Student: The target is the divalent-cation tolerance protein CutA from Campylobacterales: MNYCIIQTTYDKKKIASKVATMLLAKKLAACIQLNKIKSFYTYENKLHKDSEYILSIKTKKSKYDEIQSFIKATHPYNLPEIICIDITNASEEYLQWIEENVE

The starting binder is a nanobody: QVQLQESGGGLVQAGGSLRLSCAASGTTLSINNMGWYRQAPGKERELVAGINKRGTIYYADSVKGRFTISRDNAKNTVYLQMNSLKPEDTAVYYCAVYVALGYSPRGYEEYWGQGTQVTVSS

This is the structural model for those sequences.
């Protein structure tokens, strides 16, 4: 499939919302879902529990490199999460909609 | 403790060039993510150019091909070279740095300079 979900996280809702708006305005994504999450991880032998906002960016795989570069260059975190999840199956009408809204 | 000082703003005719500088103390710019922002009267502050610690660069579409961000690590300074200036580029320009907190890959503190005025006359 030529479509994916790209995920990244932010500590502040305002930042996540701005990034979502910018990506949509640039037509780099068709839909972006924003959710509040809890992240659990170990760093330097300590457990961390962070409240964050995750963006789930519905787009074409051909846009991954551009989106990754944008996020890397603008992200406040030292080590931001940027991952690509392939869409292996979806309704034909939804995929058509992604295609029509991503340039 | 962390301080950023912008300089290099001023009045210039359309088509001209300016070079903005952001000098830092209290932190090392080469190991932190940072950006240049601008705010025109009555408008929201917008990101103009960003650079992360690994050298990945972003430019806003409105300035791409005309503006260049660069770093001089020896001087602990970031530059914004602004060529082919347009009246629409008139704004206060700010630099910002996101200083990583040593306890977390996600923790940071945000610091801003005072801003420098850029005015482009027609």
């Amino acid at each position: 499939m030529n479509y994916c979900i790209i995920q990244t996280t932010y500590d502040k809702k305002k930042i996540a919302s701005k990034v979502a708006t910018m990506l949509l305005a640039k037509k780099l994504a068709a839909c972006i879902q924003l959710n509040k999450i809890k992240s659990f991880y170990t760093y330097e032998n300590k457990l961390h529990k962070d409240s964050e906002y995750i963006l789930s960016i519905k787009t074409k795989k051909s846009k991954y490199d551009e989106i990754q570069s944008f996020i890397k260059a603008t992200h406040p975190y030292n080590l931001p999460e940027i991952i690509c999840i392939d869409i292996t199956n979806a309704s034909e009408e939804y995929l058509q909609w992604i295609e029509e809204n991503v340039e | 403790q962390v301080q950023l000082q912008e300089s290099g703003g001023g009045l210039v005719q359309a088509g001209g060039s300016l070079r903005l500088s952001c000098a830092a103390s209290g932190t090392t710019l080469s190991i932190n993510n940072m950006g240049w922002y601008r705010q025109a009267p009555g408008k929201e502050r917008e990101l103009v150019a960003g650079i992360n610690k690994r050298g990945t660069i972003y430019y806003a579409d409105s300035v791409k091909g005309r503006f260049t961000i660069s770093r001089d690590n020896a001087k602990n300074t970031v530059y914004l070279q602004m060529n082919s200036l347009k009246p629409e580029d008139t704004a206060v320009y700010y630099c910002a740095v996101y200083v990583a907190l040593g306890y977390s890959p996600r923790g940071y503190e945000e610091y801003w300079g005072q801003g420098t005025q850029v005015t482009v006359s027609s």

Where does it sit?

Tutor: Numbering each chain sequentially, its CDR2 lies along the target helix bearing Ser69 to Thr74. CDR1 meets the following loop, His75 to Leu79, and CDR3 reaches that loop, Asp11 and nearby strands. Every structure and outcome here is a computed prediction, not a laboratory measurement.

Student: How is binding affected by valine in place of the binder's Ile57, in CDR2?

Tutor: It isn't, really, in the prediction. Either side chain only grazes target Ala73, so trimming it probably costs little. Ile57 stays.

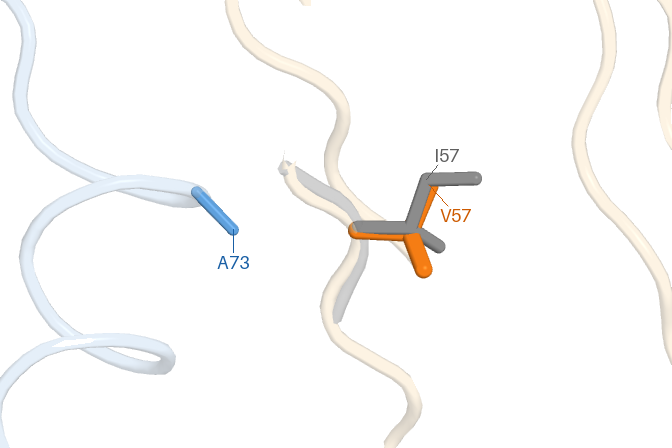
Valine in place of Ile57 near target Ala73, with the old side chain gray, the new one orange and target residues blue. Dashes in these pictures mark polar contacts in a single prediction; the text goes by what most predictions agree on, which may be fewer bonds.

Student: Should I prioritize isoleucine in place of Asn52, also in CDR2?

Tutor: No, predicted binding falls sharply. Asn52 rests against target Lys72 and hydrogen-bonds to its backbone, whereas the variant has no reliable placement. A branched, hydrophobic side chain may fit badly beside that polar backbone.

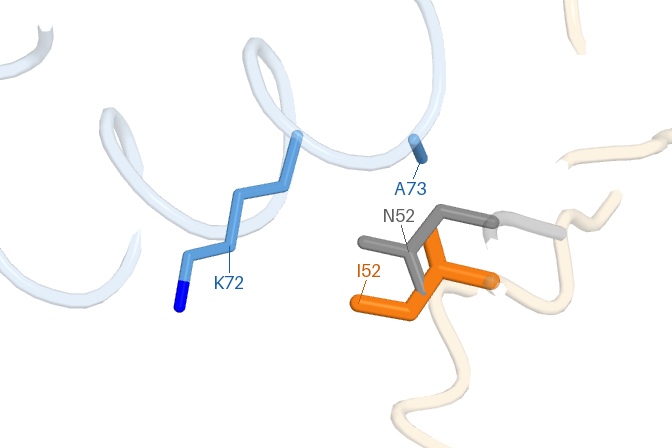
Isoleucine in place of Asn52, with target Lys72 and Ala73.

Student: What's the verdict on tryptophan in place of Arg106 with methionine in place of Tyr108, both in CDR3?

Tutor: Unfavorable: much weaker predicted binding, with no dependable pose. Arg106 forms salt bridges with target Asp50 and Glu52, while Tyr108 hydrogen-bonds to target Asp11 and lies against Pro76 and Tyr77. The replacements lack the charge and the hydroxyl, but neither can be blamed separately.

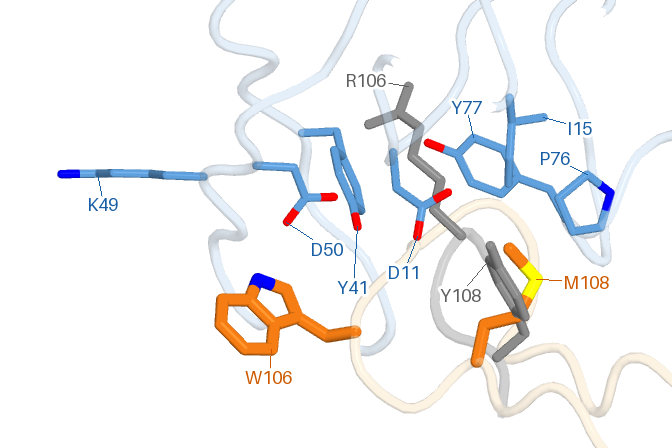
Tryptophan at 106 and methionine at 108, laid onto the earlier pose, near target Asp11, Tyr41, Asp50 and Tyr77.

Student: Does binding get better or worse with aspartate in place of Asn52?

Tutor: Most likely neither, as modelled. Aspartate loses the backbone hydrogen bond but still rests on target Lys72. That suggests a small polar shape matters more than the bond itself. Asn52 stays.

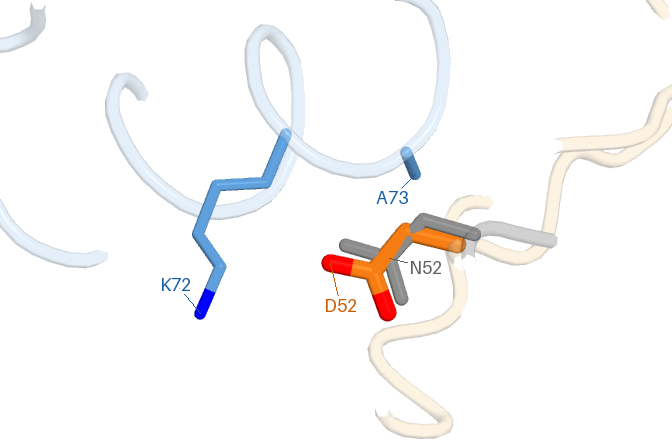
Aspartate in place of Asn52, with target Lys72 and Ala73.

Student: What does threonine in place of Asn33, in CDR1, do to binding?

Tutor: It improves it in the prediction, and this becomes the best design so far. Asparagine hydrogen-bonds to the backbone of target His75 and Tyr77; threonine instead nestles against Thr74, and binder Tyr98 gains contact with His75. A compact side chain may let the surfaces fit more closely.

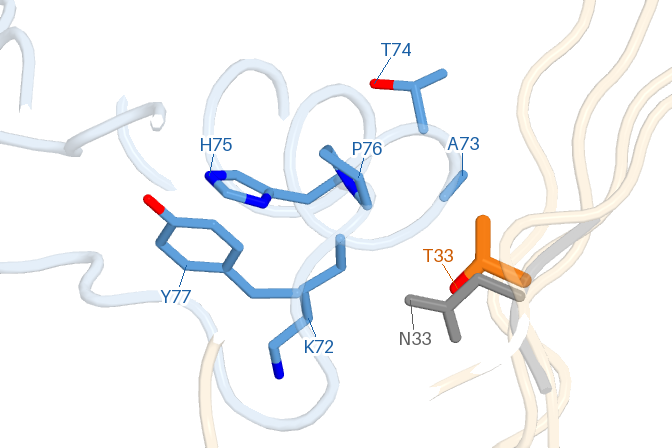
Threonine in place of Asn33, with target residues Lys72 to Tyr77.

Student: Would you prioritize proline in place of CDR2's Ile51 with arginine in place of Tyr108?

Tutor: No, expected binding drops steeply, and no convincing pose emerges. Ile51 only brushes target Ala73, but proline could distort the binder's backbone, and Tyr108's ring is removed too. This step cannot separate the effects.

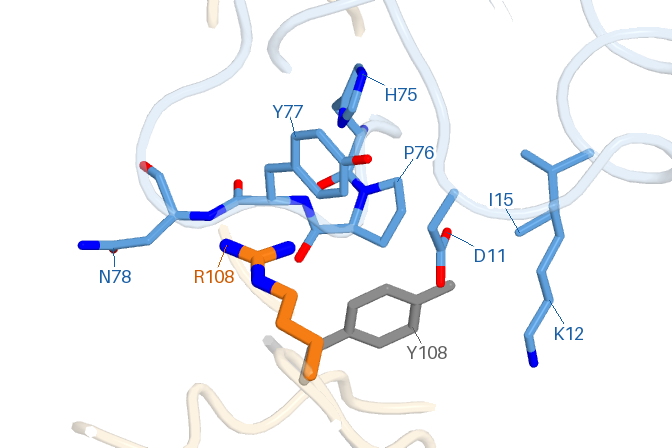
Arginine in place of Tyr108, laid onto the earlier pose, near target Asp11, Lys12, Pro76 and Tyr77.

Student: And the verdict on arginine in place of Tyr108 alone?

Tutor: Unfavorable: far weaker predicted binding, again without a reliable pose, so this substitution suffices without the proline. Arginine might seem a natural partner for target Asp11, but its long, charged side chain may fit poorly beside Pro76 and Tyr77.

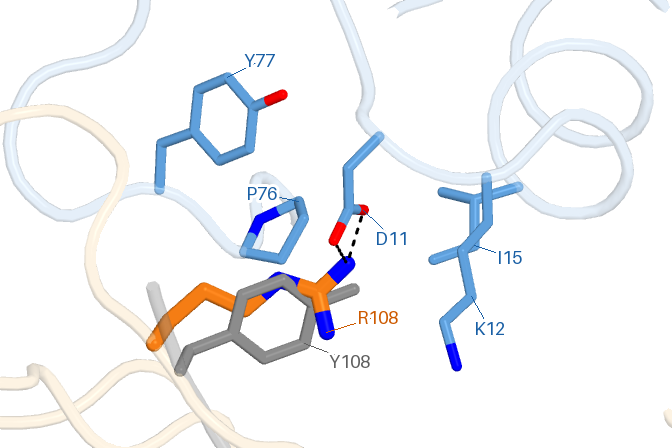
Arginine in place of Tyr108, with target Asp11, Lys12, Ile15, Pro76 and Tyr77.

Student: Is binding better or worse with leucine in place of CDR3's Pro105 and asparagine in place of Tyr108?

Tutor: Much worse, most likely; the prediction finds no trustworthy placement. Pro105 sits against target Tyr41 and Tyr43 and may stiffen CDR3, while Tyr108 meets Asp11, Pro76 and Tyr77. Either loss could contribute.

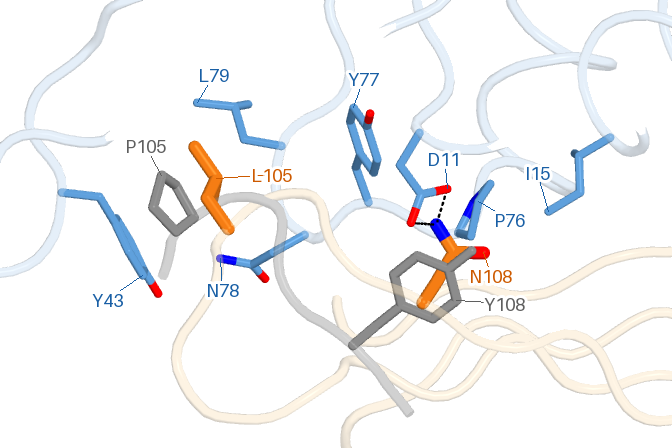
Leucine at 105 and asparagine at 108, near target Asp11, Tyr43, Pro76 and Tyr77.

Student: How is binding affected by asparagine in place of Tyr103, in CDR3?

Tutor: Positively, in the prediction, so it joins Thr33 in the best design so far. The tyrosine only skims target Tyr43 and His48. Now binder Asn103 and Ser104 both make backbone hydrogen bonds to Tyr43, though Pro105 loses contact with target Tyr41. Shedding the ring may let the loop settle differently.

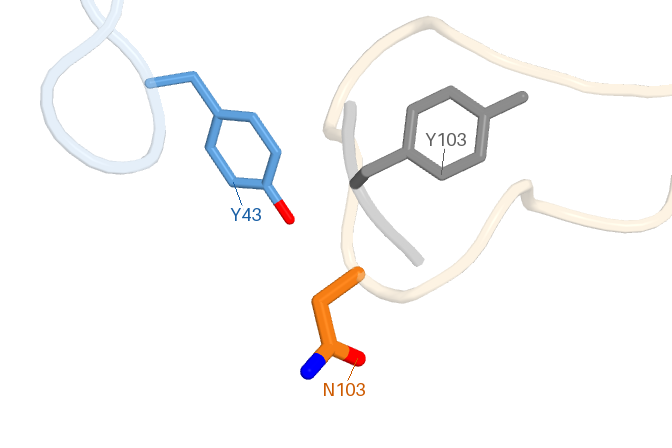
Asparagine in place of Tyr103 beside target Tyr43, with the old binder laid onto the new pose.

Student: Should I prioritize glycine in place of CDR1's Leu29 with tryptophan in place of CDR2's Tyr58?

Tutor: Yes, predicted binding rises greatly, and both are carried forward. Position 29 has no consistent target contact either way. Tryptophan keeps tyrosine's contacts with target Met22 and Phe70 and trades Thr74 for Lys26. Binder Asn32 also gains a hydrogen bond to the target's Pro76 backbone and rests on Tyr77 and Asn78, while Thr56, Tyr98 and Ala100 lose some packing. The broader ring may suit that hydrophobic patch, and glycine may free CDR1, but the credit cannot be divided.

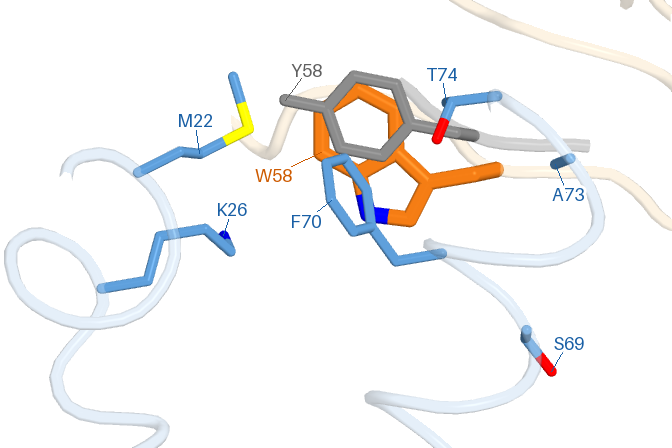
Tryptophan in place of Tyr58, near target Met22, Lys26, Phe70 and Thr74.

Student: What's the verdict on valine in place of Asn52?

Tutor: Unfavorable: much weaker computed binding. Valine touches target Ala73 instead of Lys72, and binder Asn32 shifts its backbone partner from Pro76 to Tyr77. As with isoleucine, a branched hydrophobic group seems to unsettle the fit.

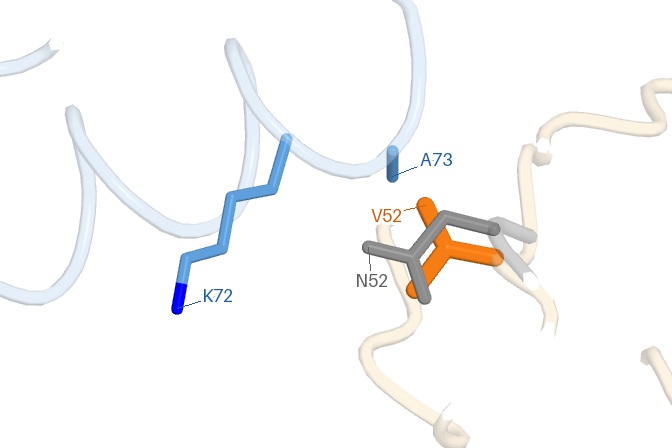
Valine in place of Asn52, with target Lys72 and Ala73.

Student: Better or worse with aspartate in place of Asn32 and isoleucine in place of Thr33?

Tutor: Far worse, going by the prediction. Aspartate loses the hydrogen bond to the target's Pro76 backbone and hardly reaches Tyr77 or Asn78. Isoleucine still meets target Ala73 and Thr74, but lacks the bond threonine now makes to the His75 backbone. Neither replacement normally donates a side-chain hydrogen bond, which may matter, though their effects are not separated.

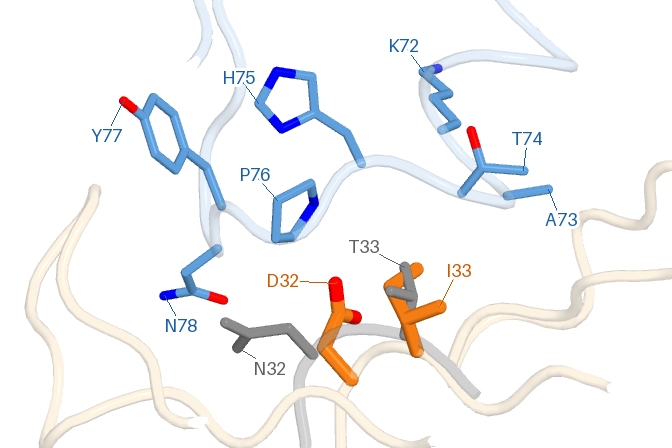
Aspartate at 32 and isoleucine at 33, with target residues Lys72 to Asn78.

Student: How does valine in place of Tyr108 affect binding?

Tutor: Negatively, and by a wide margin in the prediction. Valine keeps contact with target Pro76 but loses Asp11 and Tyr77. Being short and nonpolar, it presumably leaves Asp11 without its partner.

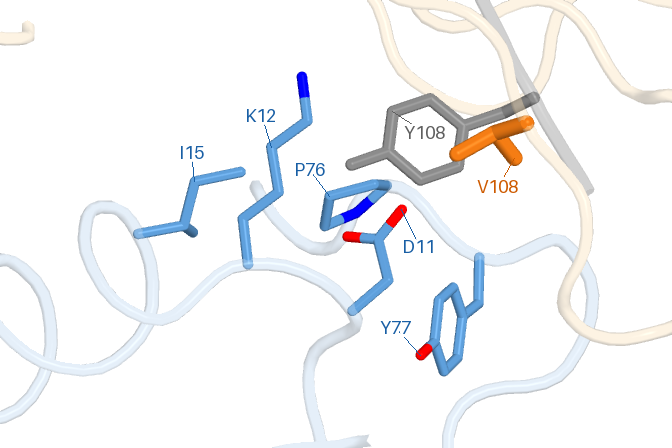
Valine in place of Tyr108, near target Asp11, Pro76 and Tyr77.

Student: Should I prioritize valine in place of Ile57 in the best design so far?

Tutor: There's no particular reason to; predicted binding is essentially unchanged. Both side chains sit at the fringe of target Ser69 and Ala73, so Ile57 remains.

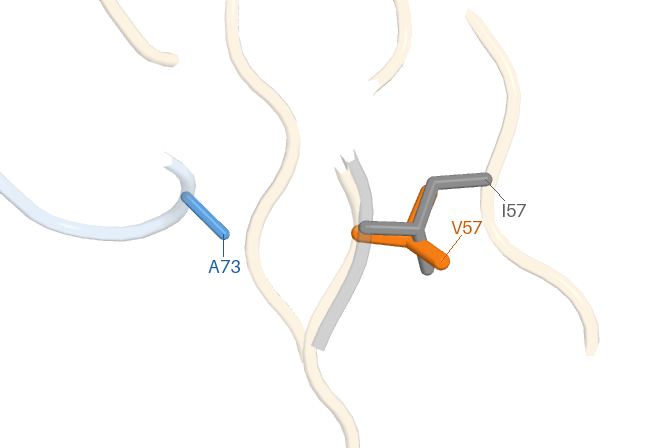
Valine in place of Ile57, with target Ala73.

Student: What's the verdict on asparagine in place of Tyr108 by itself?

Tutor: Indifferent: no real predicted change, so tyrosine stays. Asparagine loses target Tyr77, and binder Arg106 loses its salt bridge to Asp50, yet the Asp11 hydrogen bond and Pro76 contact survive. A well-placed neutral donor may therefore matter more than the ring. This casts suspicion on the earlier leucine at 105, although that was in a different background.

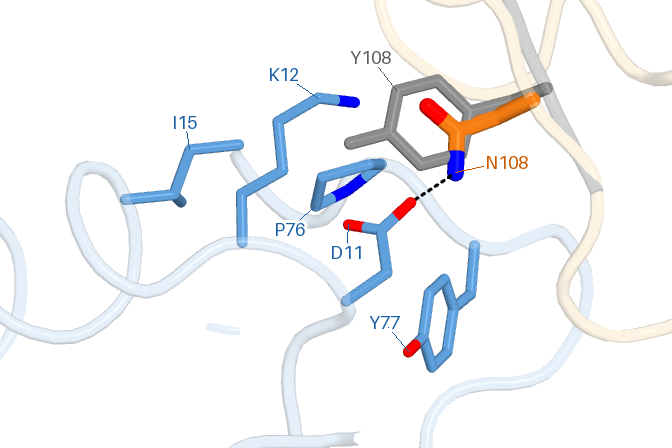
Asparagine in place of Tyr108, near target Asp11, Pro76 and Tyr77.

Student: Does binding get better or worse with tryptophan in place of Thr33?

Tutor: Much worse, most likely, as computed. Tryptophan still touches target Thr74 and hydrogen-bonds to the Ala73 backbone instead of His75's. However, binder Leu47, Ile51 and Asn52 lose contacts with Thr74, Ala73 and Lys72 respectively. Its bulk probably pries the binder away from the helix.

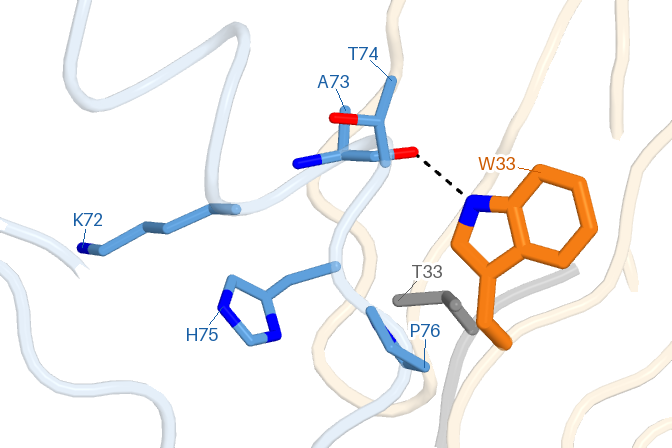
Tryptophan in place of Thr33, with target residues Lys72 to Pro76.

Student: Which design comes out best overall?

Tutor: The one with Gly29, Thr33, Trp58 and Asn103, whose interface is confidently modelled and whose predicted binding is far better than at the start: QVQLQESGGGLVQAGGSLRLSCAASGTTGSINTMGWYRQAPGKERELVAGINKRGTIWYADSVKGRFTISRDNAKNTVYLQMNSLKPEDTAVYYCAVYVALGNSPRGYEEYWGQGTQVTVSS

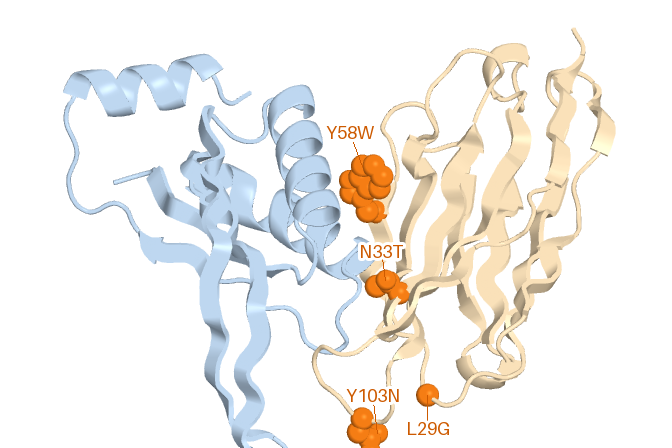
The final complex, target pale blue and binder pale orange, with side chains that differ from the start as orange spheres.

Student: So what does this target want from a binder?

Tutor: The predictions favor compact polar side chains along the target's Lys72 to Asn78 stretch: asparagine at binder position 32, threonine at 33, and asparagine or aspartate at 52. They favor Trp58 over target Met22, Lys26 and Phe70, though only its pairing with Gly29 is tested. In CDR3, they favor Asn103 beside target Tyr43 and a neutral hydrogen-bond donor at 108 facing Asp11. Pro105 and Arg106, which meets the target's acidic Asp50 and Glu52, look worth keeping, although neither is changed alone. Position 57 accepts isoleucine or valine. The predictions disfavor tryptophan's bulk at 33, branched hydrophobic residues at 52, and arginine or valine at 108.